The target is an integron-associated effector binding protein domain-containing protein from Fulvivirgaceae, possibly a single domain of it.

Target sequence: MEKITVQTPIQLVAKQVKTFPAGIGETFDHLANVLPHSMSRAYYGISWMEGEDIIYYAAAQQQHSEEIDQFALEPWTIESGDYLSITVLNWRSKTDSIKDVFHDLMQDKRIDDTKPCVEWYVSDYKMLCMIKLRDQ

Starting nanobody binder, numbered sequentially: QVQLQESGGGLVQAGGSLRLSCAASGYTFSKLDMGWYRQAPGKEREFVAAIDSRGSTNYADSVKGRFTISRDNAKNTVYLQMNSLKPEDTAVYYCAAQLPSKGLEMYWGQGTQVTVSS

Predicted starting complex, target first:
Amino acid sequence: MEKITVQTPIQLVAKQVKTFPAGIGETFDHLANVLPHSMSRAYYGISWMEGEDIIYYAAAQQQHSEEIDQFALEPWTIESGDYLSITVLNWRSKTDSIKDVFHDLMQDKRIDDTKPCVEWYVSDYKMLCMIKLRDQ
Amino acid sequence: QVQLQESGGGLVQAGGSLRLSCAASGYTFSKLDMGWYRQAPGKEREFVAAIDSRGSTNYADSVKGRFTISRDNAKNTVYLQMNSLKPEDTAVYYCAAQLPSKGLEMYWGQGTQVTVSS
């Protein structure tokens, strides 16, 4: 586990995966297909619990303010601050284990359990599972 | 599947110019989004420039105004024209391709070294 600092808030354009857990890959494919300059964007997964249900959003870094309306997407902001993270290498072959990585993160008492689970797809090989730390 | 081969790297003096080429095969080139990334020793790979299948371009702030990406669909080739080169542009440059319908999957070349001497 490593601490990572998000220096400034990250603005995203997002789409809910209403068929979760099915449809995650298809939703990221949709974002990459409709957004211009998909190769220059960072991609994220954002999730949290509402009761017993998991809410999941696939998201991409916003490049222009008009993209929300232009592509019928939702805004989301990743807060600045400190996050606890676990790196997952070769993540494409390990997608079914990401929930277990977040389970391990959630055992650490330093996390802010009111904040969402953040997946940061750094590259096609490396991703980070992250949860914001409590302010202290 | 998609195969990429870079060429045109080398040693160049600061302020000079270099043109990189990347030949693509194994897919309909006109439908690929193409890009260039670079990696300096001890650093993570970073985005440089991209050109989508419609010809729309995007650049990293550090190269904007100095580098130009272009594509020639008849030759299945993407180019990076690098002008006003600086020592900090020294890196291995990688050609990259993405199919929009393949999510976040990227296809990579083997890289070509660019060295900018002062």

All structures and outcomes here are model predictions, and experiments might show different effects on binding.

Step 1 introduced M34Y, N58Q and G103N into the starting binder, and predicted binding was greatly reduced. Binder Met34 had grazed target Met39, Asn58 had rested against target His37, and the Gly103 backbone had hydrogen-bonded to target Asp29. The variant could not be placed reliably, so the substitution responsible remained unknown.

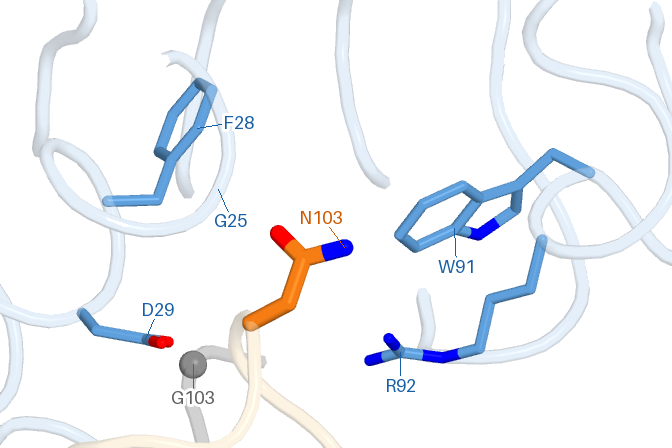
G103N near target Phe28, Asp29 and Arg92, with old side chains in gray, new ones in orange and target residues in blue. The close-ups each come from a single predicted structure, whose polar contacts are dashed; the description keeps to bonds found in a majority of the models.

Step 2 applied E105S to the starting binder and reduced predicted binding. Glu105, in the binder's CDR3 loop, had lain against target Arg92. The resulting pose was uncertain, but serine plausibly lacked the reach and negative charge that suited an arginine neighbour.

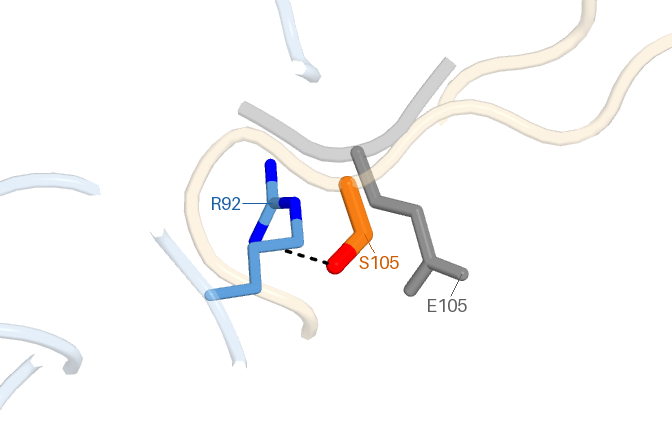
E105S beside target Arg92.

With Q98R in step 3, the modelled interface improved greatly. Gln98 in CDR3 had hydrogen-bonded to target Ser38 and touched Met39. Arginine instead lay against target Ala32 and hydrogen-bonded to its backbone and to Asn33, suggesting that a longer side chain rich in donors suited this helix. Binder Leu104 gained contact with target Trp91 but lost its backbone bond to Arg92, while binder Met106 stopped packing against target Met39 and Asp124. This variant became the running best.

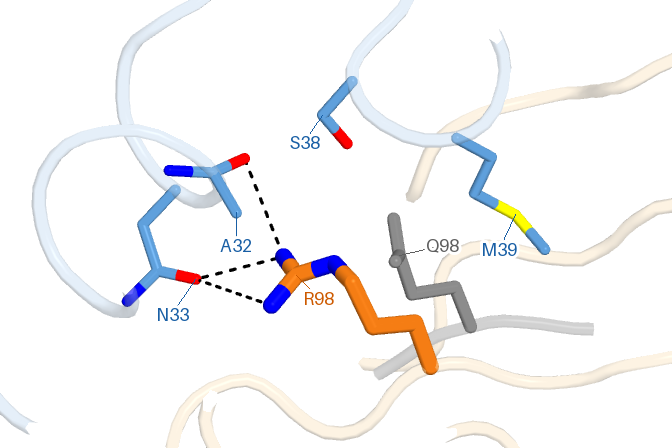
Q98R with target Ala32, Asn33, Ser38 and Met39.

Step 4 combined G103A, E105S and M106F, and the modelled interface deteriorated relative to the new running best. Binder Ala103 kept the backbone bond to target Asp29 and added packing there and on Phe28. Ser105, however, hardly reached target Arg92, and Phe106 traded a backbone bond to target Asp124 for contact with Met39. Binder Arg98 also switched its hydrogen bond from target Asn33 to Ser38. The lost interactions may have outweighed the added packing.

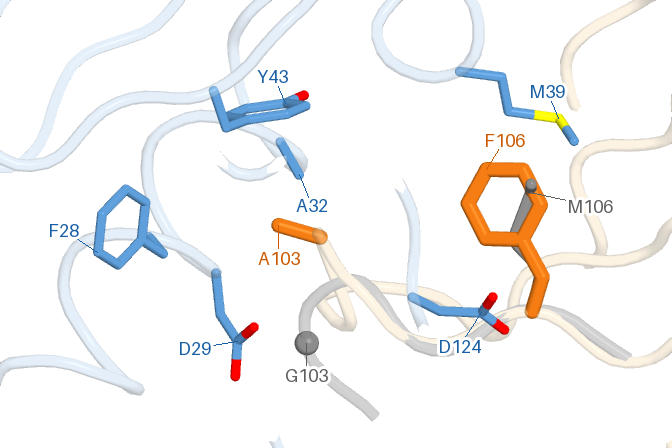
G103A and M106F near target Phe28, Asp29, Met39 and Asp124, with the old binder laid onto the new pose.

D33N, R98N and G103A, tested in step 5, reduced predicted binding. In CDR1, the binder's new Asn33 preserved the aspartate's contacts with target Ser38 and Met39. Binder Asn98 touched target Met39 but lost the arginine's bonds to Ala32 and Asn33, and binder Ala103 exchanged its bond to target Asp29 for packing on Ala32 and Tyr43. Given step 3, removing the arginine was a likely contributor.

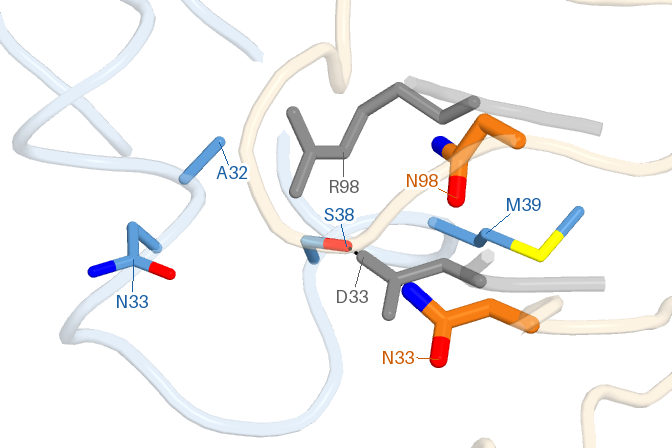
R98N and D33N with target Ala32, Asn33, Ser38 and Met39.

Step 6 tested E105S alone, now in the presence of Arg98, and predicted binding was reduced. The serine hydrogen-bonded to target Arg92 where the glutamate had packed against it. Together with step 2, this suggested that a short neutral donor or acceptor could not substitute for the longer acidic side chain.

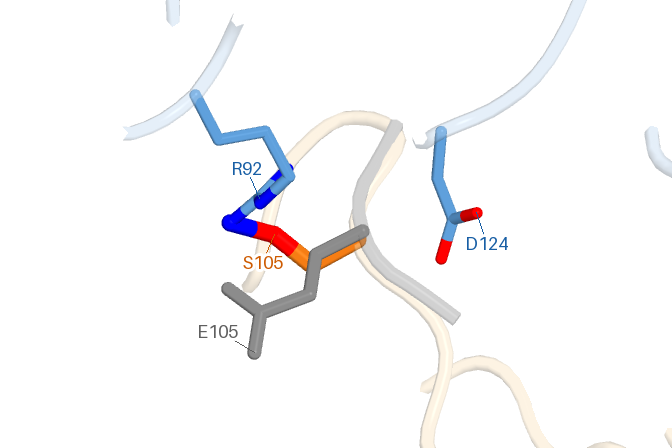
E105S with target Arg92 and Asp124.

In step 7, T57I, A96L and S101R caused the modelled interface to deteriorate sharply. Binder Ile57 lost the threonine's backbone bond to target His37. Leu96 pressed on target Met39, which the alanine had only brushed, while Arg101 remained at the fringe of target Asp29 and formed no salt bridge. Binder Pro100 lost its backbone bond to target Asn33, and Leu104 left target Trp91. The added bulk may have shifted the loops.

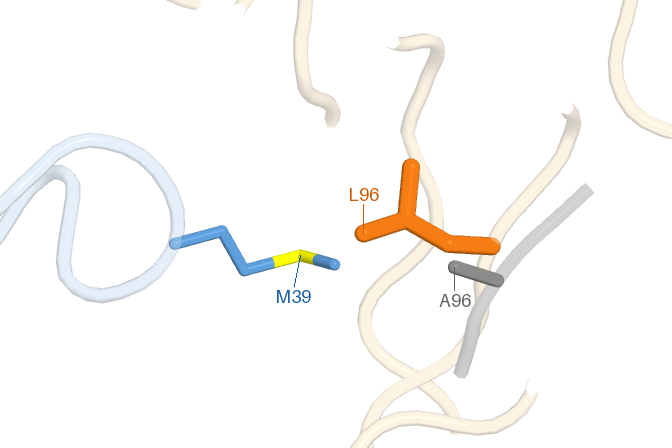
A96L beside target Met39.

G103L followed in step 8 and reduced predicted binding. The leucine retained the backbone bond to target Asp29, added another to Arg92 and touched Gly25. Binder Leu104 also gained backbone bonds, but it lost target Trp91 and Tyr121, and binder Arg98 lost its bond to target Asn33. A side chain at position 103 appeared to disturb neighbouring residues that glycine left well seated.

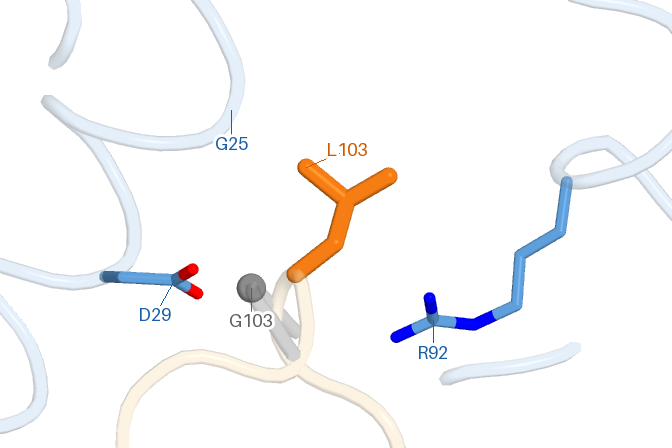
G103L with target Gly25, Asp29 and Arg92.

Step 9 made L104F, and the modelled interface deteriorated. Binder Leu104 had sat among the target's aromatic Phe28, Tyr43, Trp91 and Tyr121. Phenylalanine kept all of these partners and added backbone bonds to target Asp29 and Arg92. The contacts did not explain the decline, although a rigid ring may have fitted less comfortably than leucine.

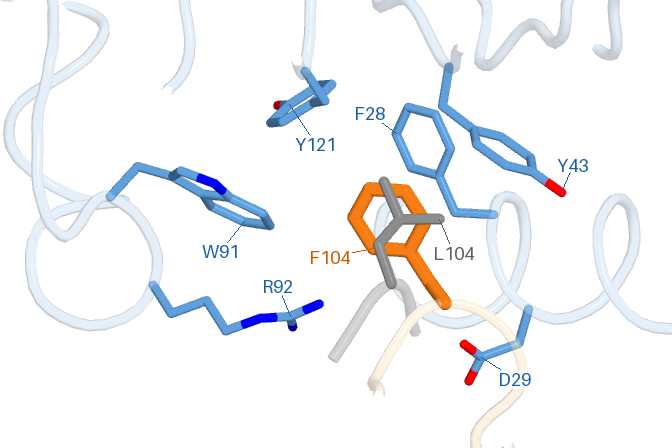
L104F among target Phe28, Tyr43, Trp91 and Tyr121.

Predicted binding was reduced by D33Y, N58S and M106L in step 10. Binder Tyr33 stayed on target Met39 but hydrogen-bonded to the backbone of target Asn33 in place of Ser38. The shorter Ser58 in CDR2 kept target His37 while losing the bond to Ser40. Leu106 touched target Asp124 without the earlier backbone bond, and Leu104 lost target Trp91. The cost could not be assigned to one substitution.

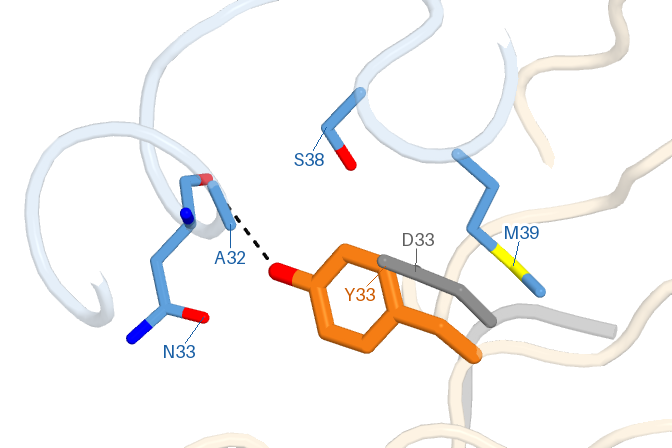
D33Y with target Ala32, Asn33, Ser38 and Met39.

Step 11 brought together R54L, N58P and L104F, and predicted binding was strongly reduced. No dependable pose emerged. Binder Arg54 had been only marginally in contact with target Asn33, whereas Asn58 had engaged target His37 and Ser40. Proline could not offer the same side-chain hydrogen bonding and may have distorted CDR2, and L104F had already been unfavourable alone.

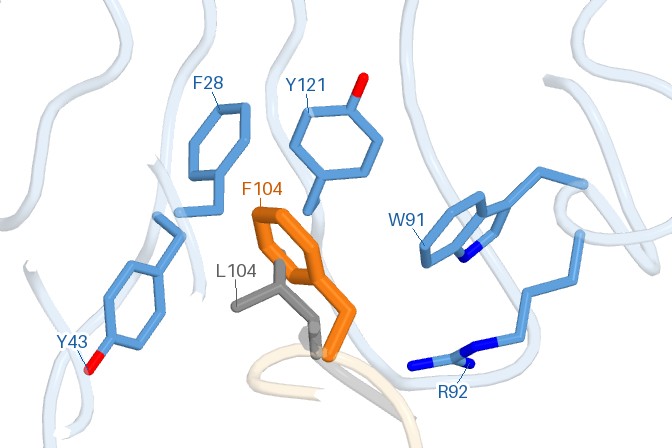
L104F with target Phe28, Tyr43, Trp91, Arg92 and Tyr121.

After D33I in step 12, the modelled interface deteriorated markedly. The isoleucine still touched target Met39 but could not keep the aspartate's hydrogen bond to Ser38, and binder Trp108 lost its packing on target Asp124. Hydrophobicity alone was evidently insufficient at this position, perhaps because the branched side chain gained no new partner in exchange.

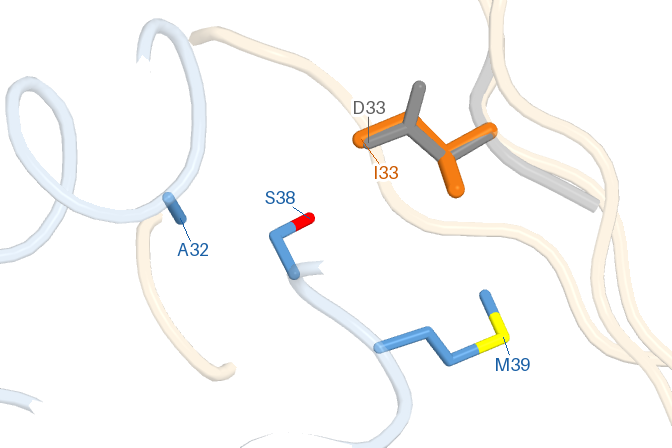
D33I with target Ala32, Ser38 and Met39.

Step 13 combined D33F, S101G and M106F, and predicted binding was improved. Binder Phe33 also gave up the bond to target Ser38, but its ring lay against both Asn33 and Met39 of the target. Phe106 traded its backbone bond to target Asp124 for contact with Met39, whose flexible, nonpolar side chain suits aromatic partners. Gly101 formed a backbone bond to target Asp29, which the serine had scarcely reached, and binder Arg98 gained a salt bridge to the same residue.

These gains seemed to offset the loss of contact between binder Leu104 and target Trp91 and Tyr121, and between binder Pro100's backbone and target Asn33. No substitution could be credited individually, and all three were carried forward in the running best.

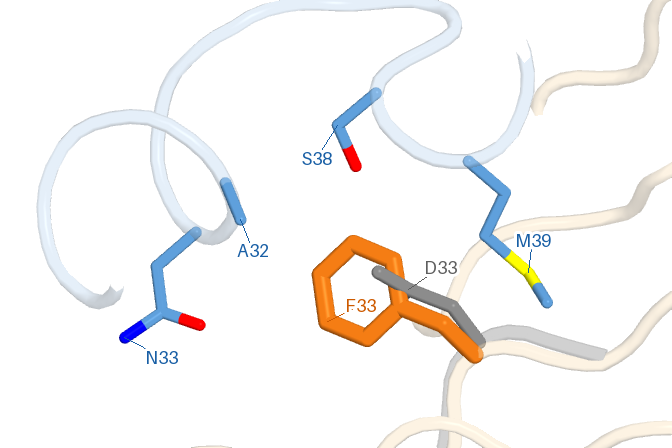
D33F with target Ala32, Asn33, Ser38 and Met39.

G35L, P100D and F106L in step 14 greatly reduced predicted binding. Binder Gly35 had bordered target Met39, Phe106 had packed against it, and Pro100 had skirted target Asp29 and Asn33. The variant's placement was unreliable, leaving crowding near Met39 and repulsion between binder Asp100 and target Asp29 as possibilities only.

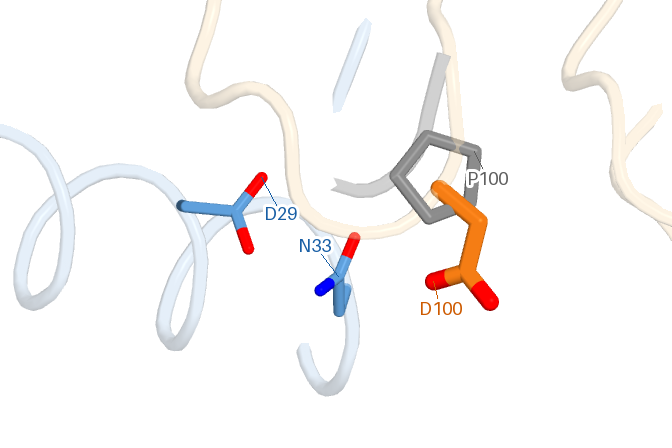
P100D near target Asp29 and Asn33, with the variant laid onto the earlier design's pose.

Step 15 introduced M34A, A96D and E105R, and the modelled interface deteriorated severely, with no trustworthy pose. Binder Met34 and Ala96 had both lain at the edge of target Met39. Alanine at 34 may have left a cavity in the nanobody core, aspartate at 96 would have put charge near a nonpolar contact, and arginine at 105 would have faced the like-charged target Arg92.

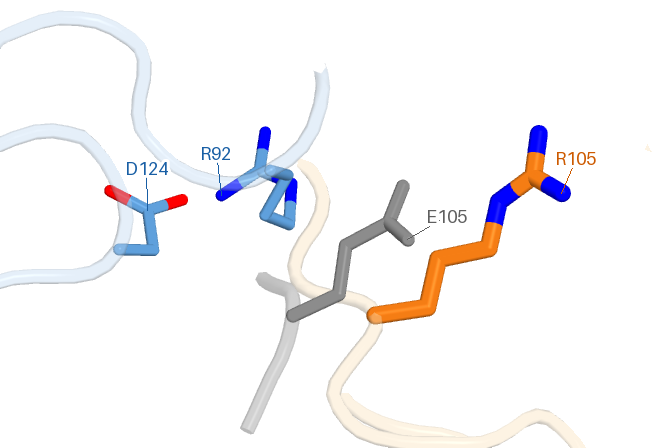
E105R near target Arg92 and Asp124, with the variant laid onto the earlier design's pose.

With G35L, T57R and P100I in step 16, predicted binding was far weaker. The original binder residues had only brushed the target: Gly35 at Met39, Thr57 at His37, and Pro100 at Asp29 and Asn33. The new pose was again uncertain. Steps 14 and 16 both replaced Gly35 and Pro100, hinting that these residues mattered for space or loop shape.

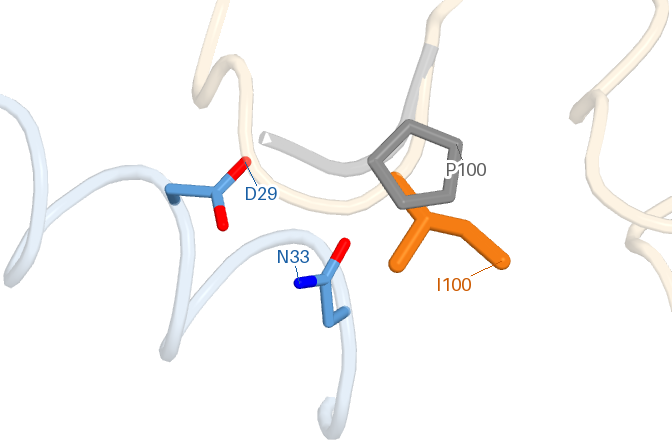
P100I near target Asp29 and Asn33, with the variant laid onto the earlier design's pose.

Step 17 added a hydroxyl group through F33Y, which reduced predicted binding. The tyrosine kept target Met39 and replaced packing on target Asn33 with a hydrogen bond to its backbone. That bond may not have repaid the cost of stripping water from the hydroxyl.

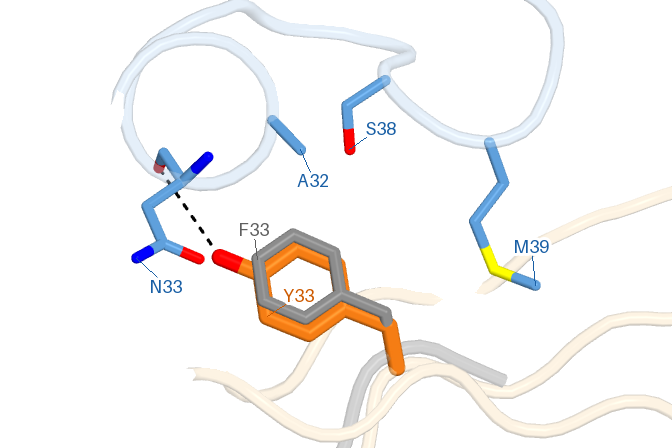
F33Y with target Ala32, Asn33, Ser38 and Met39.

R98H, L104I and F106W were combined in step 18, and the modelled interface deteriorated greatly. The binder could not be positioned with confidence. Histidine, shorter and mostly neutral, was unlikely to reproduce the links from Arg98 to target Asp29 and Asn33. The other substitutions altered the shape of the side chains that had met target Phe28 and Tyr43 (Leu104) and Met39 (Phe106).

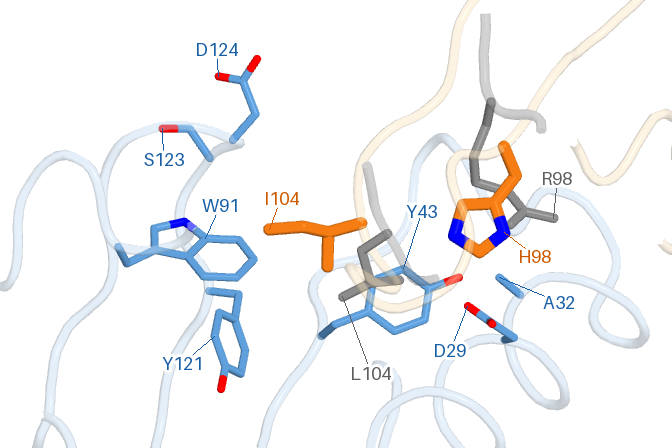
L104I and R98H near target Asp29, Ala32, Tyr43 and Trp91, with Tyr121 and Asp124 also drawn.

The best design overall came from step 13 and carried D33F, Q98R, S101G and M106F. Its predicted binding was greatly improved over the start, although its modelled interface was only moderately confident.

Final binder sequence: QVQLQESGGGLVQAGGSLRLSCAASGYTFSKLFMGWYRQAPGKEREFVAAIDSRGSTNYADSVKGRFTISRDNAKNTVYLQMNSLKPEDTAVYYCAARLPGKGLEFYWGQGTQVTVSS

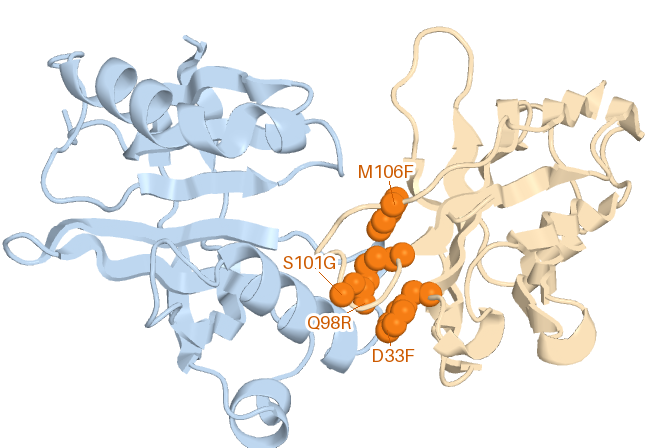
The final complex, with the target in pale blue, the binder in pale orange and side chains that differ from the start as orange spheres.

Overall, the predictions favoured a long, positively charged side chain at binder position 98, facing target Asp29, Ala32 and Asn33; Q98R was the only substitution that helped alone. Target Met39 was best met by binder Phe33 and Phe106, introduced together with Gly101 and supported by the unchanged Tyr37 and Ala50. Glycines at binder positions 101 and 103 accompanied backbone bonding to target Asp29. Leucine was preferred at 104 against target Phe28 and Tyr43, and glutamate at 105 beside target Arg92. Binder Asn58 (with target His37 and Ser40) and the untested framework residues Glu44, Phe47 and Trp108 (with target Lys126, Ser40 and Asp124, respectively) completed the interface.

The predictions disfavoured isoleucine or tyrosine at binder position 33, leucine at 103, phenylalanine at 104 and serine at 105. Shortening Arg98 or replacing Gly35, Ala96 or Pro100 also fared poorly, though only ever in combinations. Additional hydrogen bonds did not by themselves improve predicted binding, particularly where they came at the expense of existing packing.